Side-chain replacements in a minibinder against ribosomal protein bS16

The target is small ribosomal subunit protein bS16 from Mesomycoplasma hyopneumoniae.

Target sequence: MVRIRLQRMGSKFNPFYKIVVADARAPRDGRFIEALGYYNPQQKFAKVNLEKTYRWLHIGAQVTQTVRNIFSKKGVFKNFLEQKSSRA

Starting binder sequence: DIEEAERRIRRIVDRLLTEAHNALVNEMKRLGLSREERKRILSRQYNIYDKIWDAVDRLAKRMKELAAELQ

Predicted structure:
């Protein structure tokens, strides 16, 4: 089972996060399967690779609440649902 | 072994990209760039990081192929 989660990067004074797909059982600071993007909380800016993200969402990857909030602000879920509906 | 070498390479890349990010953010603060300028620069940097990870994936795949050929 795979999960899309944040992996902490940066420093105490320059925090930023990698948005990754990882095995749900893997250590939080350990290996990840694929990087989907980045989130900078100080700049309130996220960069999300939509093509990779849609592939993993289509497969059924779970999404942590923190990432869910980021994806909601970026419209990721809205666009994904529209794409899925038109293909049905 | 080749799997451990891949893990080491990925850890090194992760550290280097983290250091580069911290250095860039500090430089943007020193230069006093606007919020929009910082966002634009960060977006381009993150695109580069995405390409770097794609390249690392290709390198690891090639390393495993070569190791198999030499056996």
């Amino acid at each position: 089972m795979v999960r899309i989660r944040l992996q902490r990067m940066g420093s105490k004074f320059n925090p930023f996060y990698k948005i990754v797909v990882a095995d749900a059982r893997a250590p939080r600071d350990g290996r990840f399967i694929e990087a989907l993007g980045y989130y900078n909380p100080q700049q309130k800016f996220a960069k999300v690779n939509l093509e990779k993200t849609y592939r993993w969402l289509h497969i059924g990857a779970q999404v942590t609440q923190t990432v869910r909030n980021i994806f909601s602000k970026k419209g990721v879920f809205k666009n994904f649902l529209e794409q899925k509906s038109s293909r049905a | 072994d080749i799997e451990e070498a891949e893990r080491r390479i990925r850890r090194i890349v992760d550290r280097l990209l983290t250091e580069a990010h911290n250095a860039l953010v500090n430089e943007m603060k020193r230069l006093g760039l606007s919020r929009e300028e910082r966002k634009r620069i960060l977006s381009r940097q993150y695109n580069i990081y995405d390409k770097i990870w794609d390249a690392v994936d290709r390198l690891a795949k090639r390393m495993k192929e070569l190791a198999a050929e030499l056996q």

Nothing here has been measured: all structures and effects on binding are computed predictions.

The starting design is the first reference, and the first mutant makes the replacement Tyr46Phe in the binder's second helix. The reference has no reliable position on the target, so the partners of Tyr46 are unknown. It seems that Tyr46Phe is inconsequential for predicted binding. Removing the hydroxyl leaves the placement uncertain, and the replacement is not kept.

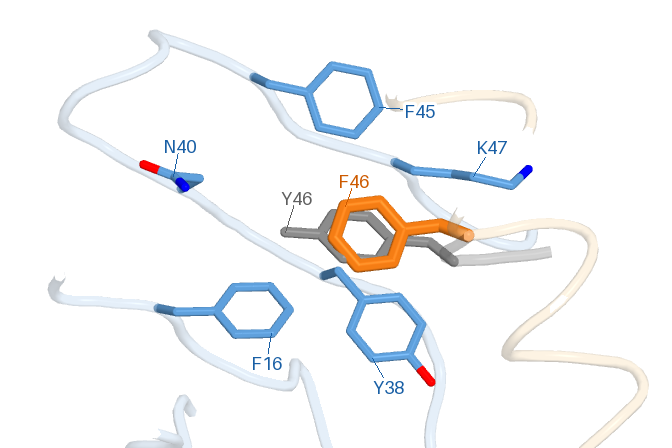
Tyr46Phe, with the old side chain in gray, the new one in orange, and target Phe16, Tyr38, Asn40, Phe45 and Lys47 in blue. Throughout, dashed lines are the polar contacts of just the one model drawn; only those that persist from model to model count as bonds in the text.

The next mutant pairs Tyr46Phe with Asn22Gly in the first helix, again with no known contacts to start from. The modelled complex is about as tight as the reference. The binder still does not settle on a site, and the reference stands.

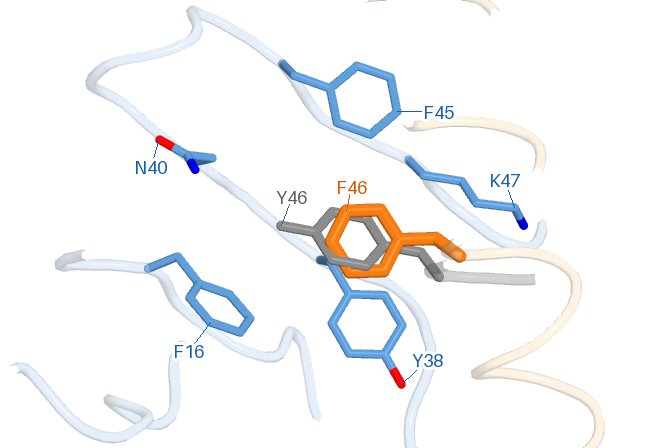
Tyr46Phe in the double mutant, with target Phe16, Tyr38, Phe45 and Lys47.

Leu42Val shortens a hydrophobic side chain in the second helix, whose partners are also unknown. According to the prediction, this mutant binds much like the reference. Its position is too uncertain to interpret, and Leu42 stays.

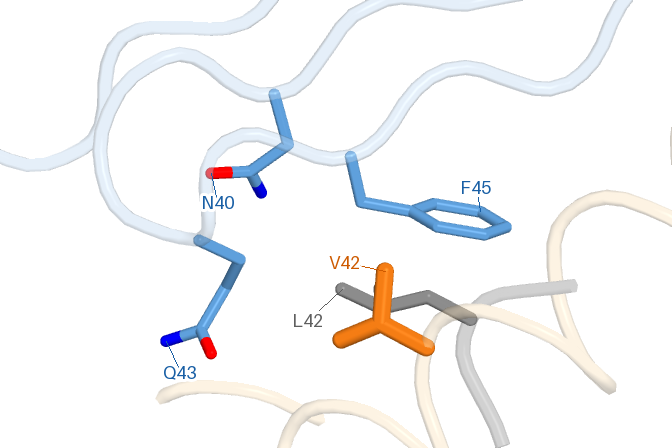
Leu42Val with target Asn40, Gln43 and Phe45.

Thr18Ser and Asn22Gly trim two polar residues of the first helix, neither with established contacts. The pair appears to make little difference to predicted binding. No dependable interface emerges, and neither replacement is carried forward.

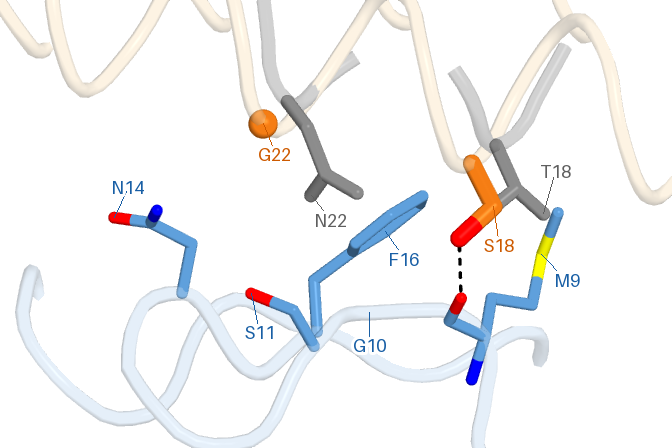
Thr18Ser and Asn22Gly with target Met9, Gly10, Asn14 and Phe16.

Trp53Asp exchanges a bulky aromatic residue in the second helix, with no assignable partners, for a small acidic one. The mutant is predicted to bind far more tightly than the reference. The binder now takes a defined position, in which Asp53 forms a salt bridge with target Lys18, rests against target Ala35 and hydrogen bonds to target Tyr38. A carboxylate probably suits this site because it can pair with both the lysine's charge and the tyrosine's hydroxyl. This mutant becomes the reference.

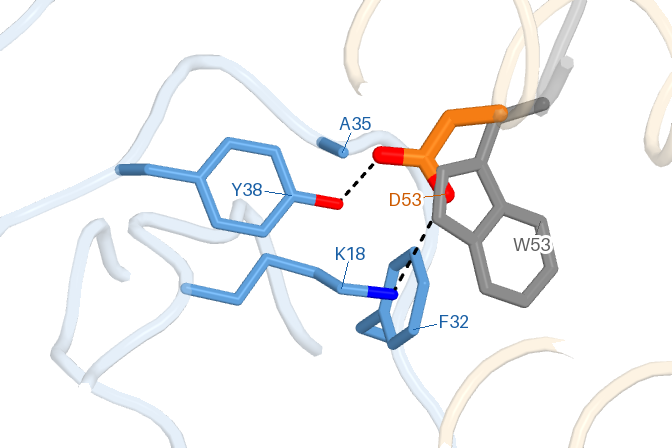
Trp53Asp with target Lys18, Phe32, Ala35 and Tyr38.

Tyr46Trp and Asn47Trp enlarge adjacent binder residues. Tyr46 lies against target Phe16, Tyr38, Phe45 and Lys47, while Asn47 only grazes that lysine. According to the prediction, the mutant binds far worse than the reference. Trp46 meets target Lys47 and Asn49 but leaves the aromatic cluster, and Trp47 finds no lasting partner. Binder Ser43 also separates from target Phe45. The added bulk may keep the helix from seating properly, though neither tryptophan can be blamed alone. Both are discarded.

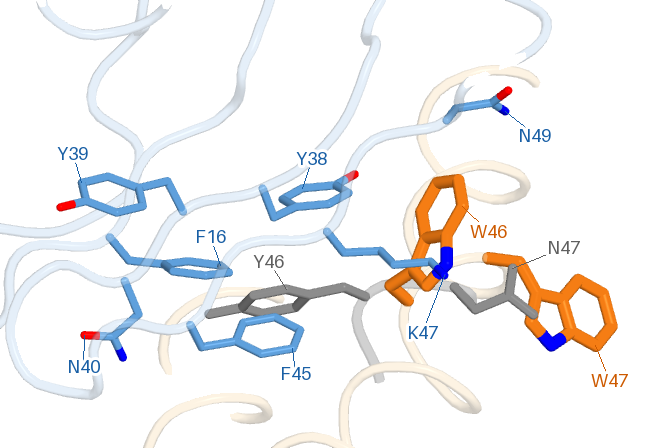
Tyr46Trp and Asn47Trp with target Phe16, Tyr38, Phe45, Lys47 and Asn49.

Lys39Tyr and Leu42Ile alter two residues that rest on target Phe45, with Leu42 also touching target Gln43. Placed in the reference, the pair seems unfavorable to predicted binding. Tyr39 still reaches the phenylalanine, but Ile42 only skims the surface, and binder Asp50 loses its salt bridge to target Lys52. Isoleucine branches nearer the backbone and may fit less well, although the tyrosine could contribute too. The reference is unchanged.

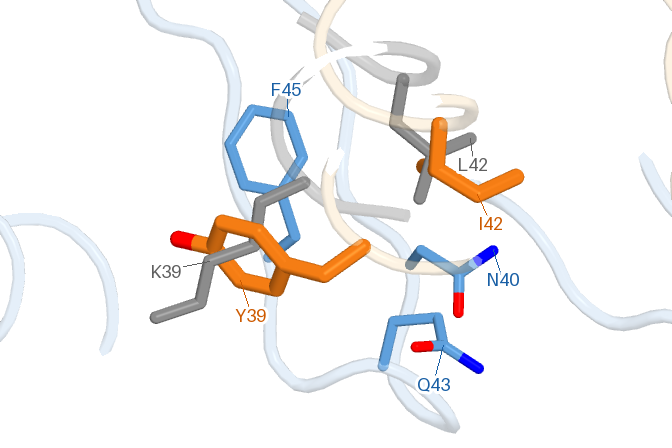
Leu42Ile and Lys39Tyr with target Asn40, Gln43 and Phe45.

Asp54Gln removes the charge from a second-helix residue that forms a salt bridge with target Lys52. The modelled complex is less tight than the reference. Gln54 makes only glancing contact with target Asn49 and Lys52, and binder His21 loses its hydrogen bond to target Asn40. A neutral amide probably cannot replace the attraction between acid and lysine, so Asp54 stays.

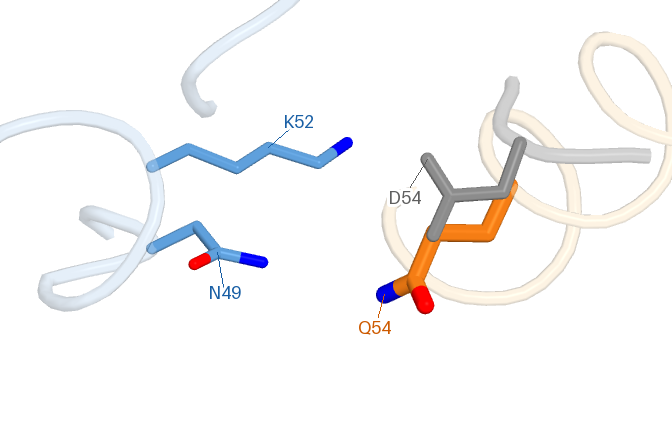
Asp54Gln with target Asn49 and Lys52.

Thr18Val and His21Leu make the first helix more hydrophobic. Thr18 hydrogen bonds to the backbone of target Met9, while His21 leans on target Phe16 and hydrogen bonds to target Asn40. The prediction has this mutant binding far worse than the reference. It no longer holds a reliable position and is dropped. Neither new side chain can form hydrogen bonds, which suggests that one or both of these polar links help locate the helix.

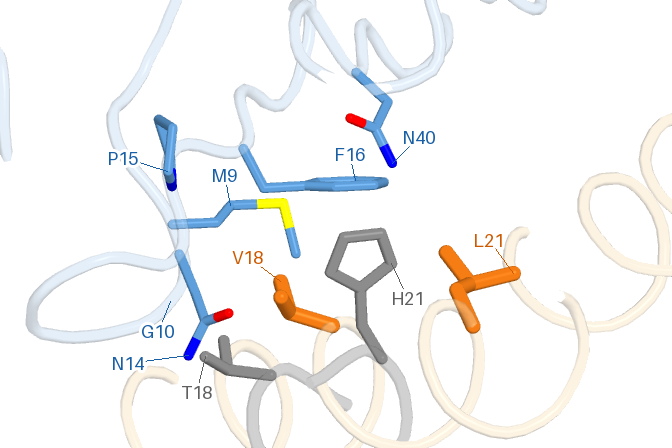
Thr18Val and His21Leu with target Met9, Asn14, Phe16 and Asn40.

Asp14Leu and Arg35Lys change one residue in each helix. Asp14 touches target Met9 and forms a salt bridge with target Lys18, whereas Arg35 just brushes target Gln43 and Lys44. Together they appear strongly unfavorable to predicted binding. Leu14 keeps the methionine contact without the salt bridge, Lys35 remains marginal, and binder Asp50 parts from target Lys52. Losing the acid at position 14 is the likelier cause, although it is not tested alone. Neither replacement is kept.

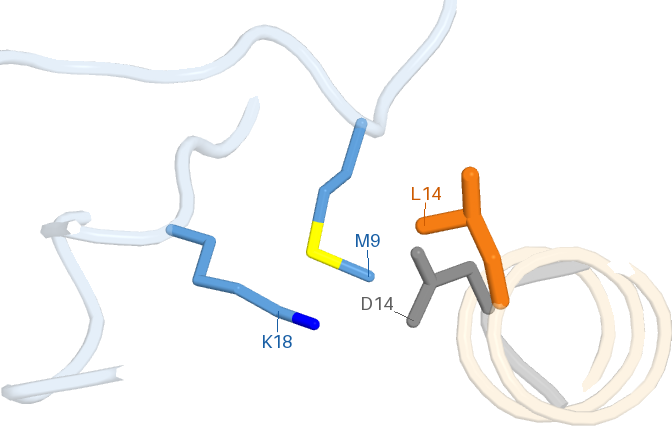
Asp14Leu with target Met9 and Lys18.

Thr18Val now comes with Tyr46Leu, changing the threonine that bonds to the target's Met9 backbone and the tyrosine seated in its aromatic cluster. The complex is predicted to be less tight than the reference. Val18 trades the hydrogen bond for packing against target Met9, Gly10 and Phe16. Leu46 retains target Tyr38, Phe45 and Lys47 but misses Phe16, so leucine may be too short to span the cluster. Because the binder stays docked with Val18, His21Leu probably contributes to the earlier loss of placement. The reference stands.

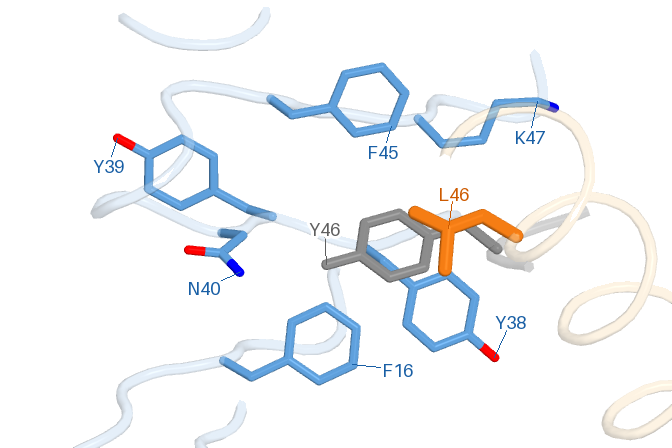
Tyr46Leu with target Phe16, Tyr38, Phe45 and Lys47.

Arg10Asp and Leu17Met both lie in the first helix. Arg10 rests on target Phe32, near the like charge of target Lys18, and Leu17 lightly touches target Met9, Phe16 and Tyr38. According to the prediction, the mutant binds worse than the reference. Asp10 has no persistent partner, Met17 settles against target Met9, and binder His21 shifts from target Asn40 to Asn14. Lost packing or this shift may outweigh any relief of charge repulsion. The pair is set aside.

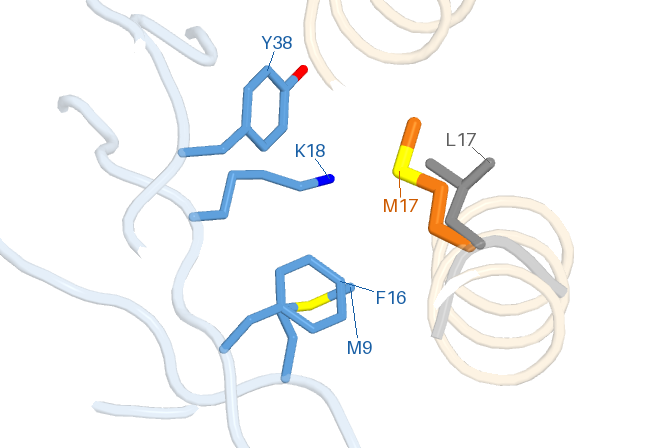
Leu17Met with target Met9, Phe16, Lys18 and Tyr38.

Glu3Val replaces a residue near the binder's amino terminus that scarcely reaches target Arg31. It seems inconsequential for predicted binding. Val3 makes no regular contact, while binder Arg38 gains one with target Gln43. Position 3 is probably too peripheral to matter much, and Glu3 remains.

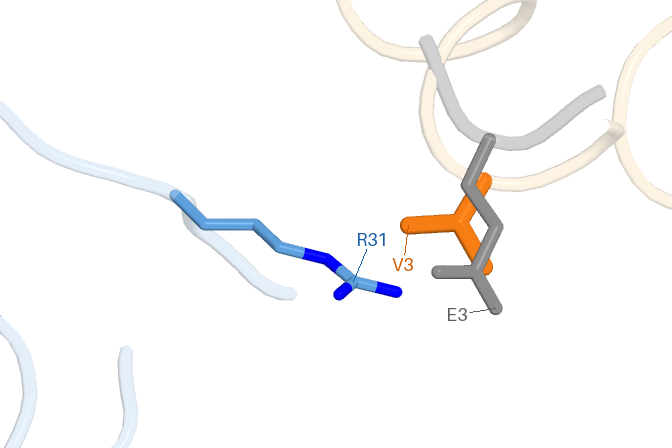
Glu3Val with target Arg31.

Arg7Lys swaps one basic residue for another close to target Arg31. The modelled complex is about as tight as the reference. Lys7 leaves a positive charge beside the same arginine, which likely explains the similar result. The reference keeps Arg7.

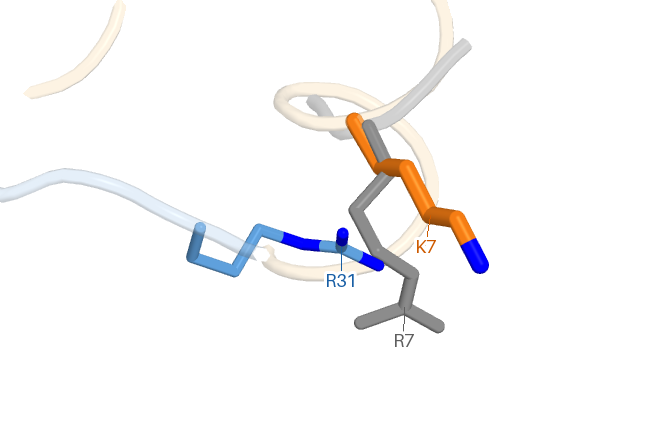
Arg7Lys with target Arg31.

Val25Gln puts an amide in the first helix where valine only grazes target Asn14, Asn40 and Gln43. By the prediction, the mutant binds about as well as the reference. Gln25 hydrogen bonds to target Asn40 and Gln42, while binder His21 gives up target Asn40 for the backbone of target Asn14. The bonds seem to be rearranged without net benefit, and Val25 stays.

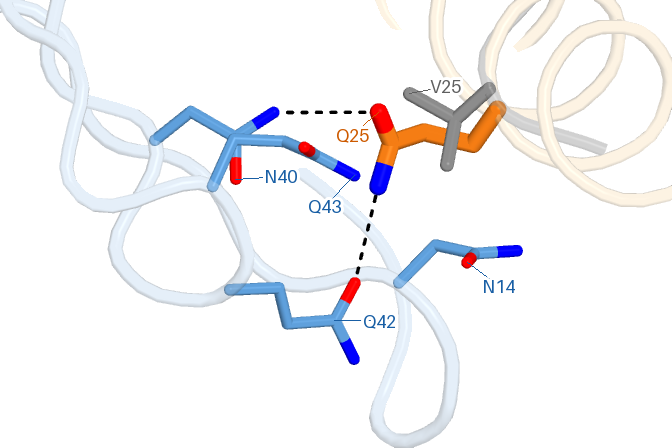
Val25Gln with target Asn14, Asn40, Gln42 and Gln43.

Leu17Gln brings a polar group to the position that lightly touches target Met9, Phe16 and Tyr38. In the reference, it appears unfavorable to predicted binding. Gln17 hydrogen bonds to target Tyr38, and binder Tyr46 takes over from His21 as the partner of target Asn40. The new bonds may not repay the cost of drawing an amide out of water into largely nonpolar surroundings. Leu17 is retained.

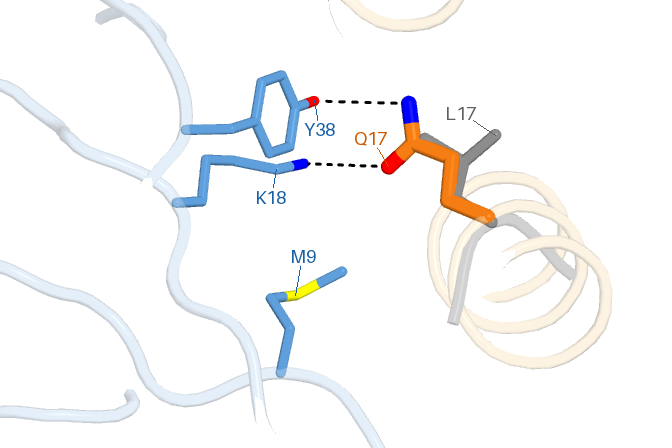
Leu17Gln with target Met9, Lys18 and Tyr38.

Asn22Gly and Ser43Asp alter residues that touch target Asn14 and Phe45, respectively. The complex is predicted to be tighter than the reference. Gly22 has only faint contact with target Asn14, while Asp43 keeps target Phe45 and adds packing and a salt bridge with target Lys47. The new charge pair is a plausible reason, but the two effects cannot be separated, since the earlier Asn22Gly mutants have no defined interface. This mutant becomes the reference, with both replacements joining Trp53Asp.

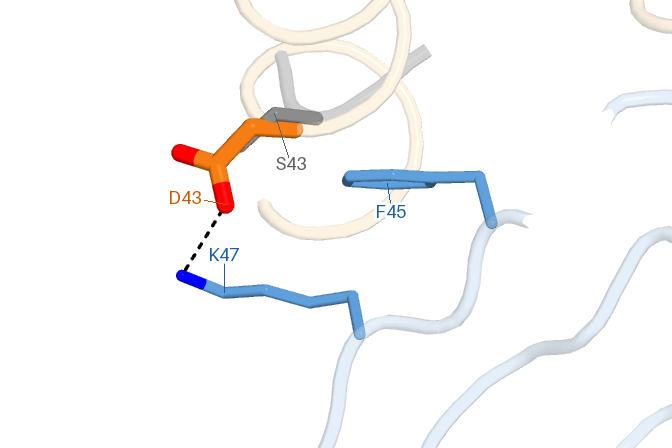
Ser43Asp with target Phe45 and Lys47.

Asp14Glu lengthens the acid that meets target Met9 and Lys18, and His21Ser shrinks the residue that meets target Phe16 and Asn40. According to the prediction, the mutant binds far worse than the reference. Glu14 preserves both the packing and the salt bridge. Ser21 still touches target Phe16 but lacks the bond to Asn40, and binder Arg10 leaves target Phe32. Serine may be too small to stand in for histidine, or the longer acid may displace the helix. Neither is kept.

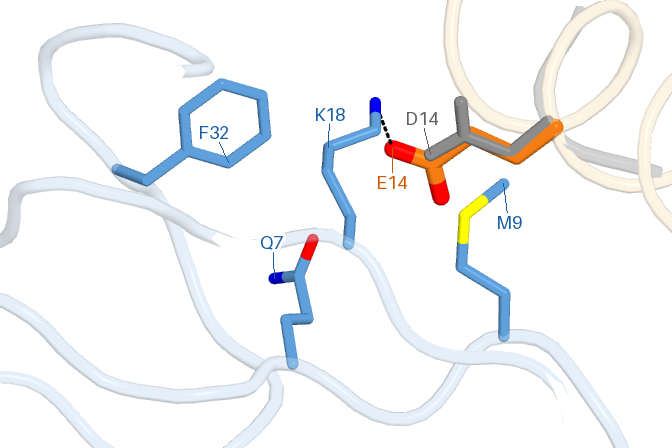
Asp14Glu with target Gln7, Met9, Lys18 and Phe32.

Lys29Arg and Lys61Arg replace one lysine in each helix, neither in sustained contact with the target. The pair seems favorable to predicted binding. The arginines have no stable target partners either, so the contacts do not explain the gain. This mutant becomes the reference.

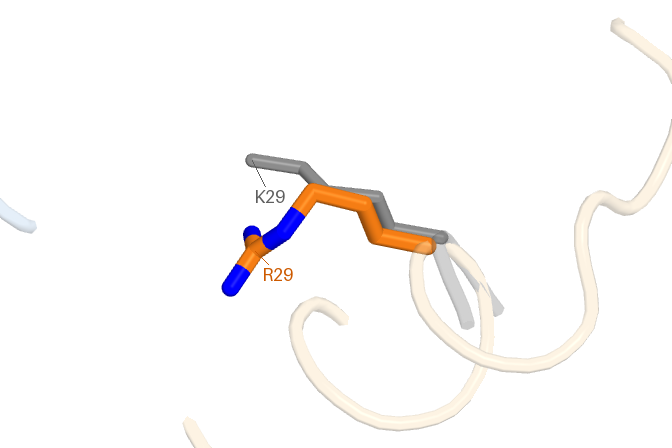
Lys29Arg, with no target residue near enough to be drawn.

The best design overall therefore carries Asn22Gly, Lys29Arg, Ser43Asp, Trp53Asp and Lys61Arg. Its interface is modelled with confidence, and it is predicted to bind far better than the starting design.

Final binder sequence: DIEEAERRIRRIVDRLLTEAHGALVNEMRRLGLSREERKRILDRQYNIYDKIDDAVDRLARRMKELAAELQ

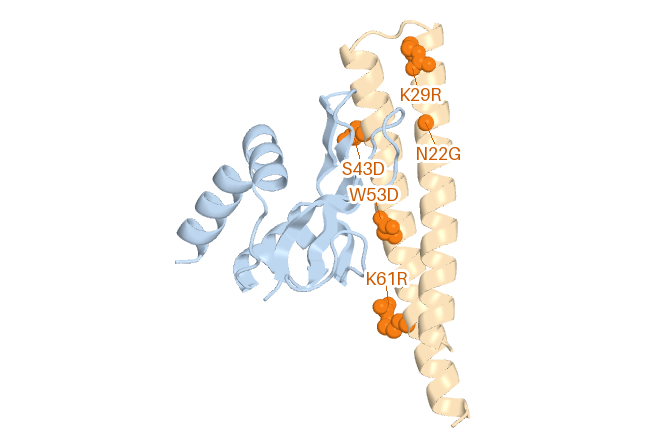
The final complex, with the target in pale blue, the binder in pale orange and the side chains that differ from the start as orange spheres.

Against this target, the predictions favor acidic side chains placed to meet its lysines. Binder Asp14 and Asp53 pair with target Lys18, binder Asp43 with target Lys47, and binder Asp50 and Asp54 with target Lys52. The evidence is clearest at positions 53 and 54, where single replacements isolate the effect. An added acid is not enough by itself, as binder Asp10 finds no partner.

Alongside these charges, the predictions favor binder Tyr46 across target Phe16, Tyr38 and Phe45, with binder Tyr49 sharing part of that aromatic surface. They also favor leucine at binder positions 17 and 42, and a histidine at 21 that can both touch target Phe16 and hydrogen bond to target Asn40, though most of these preferences rest on paired replacements. Binder positions 3, 7 and 25 tolerate the changes tried. The changes to avoid, by these predictions, are removing a paired acid, putting tryptophans at 46 and 47 together, giving up the rings at 21 or 46, and placing an amide at 17, even though it gains a hydrogen bond.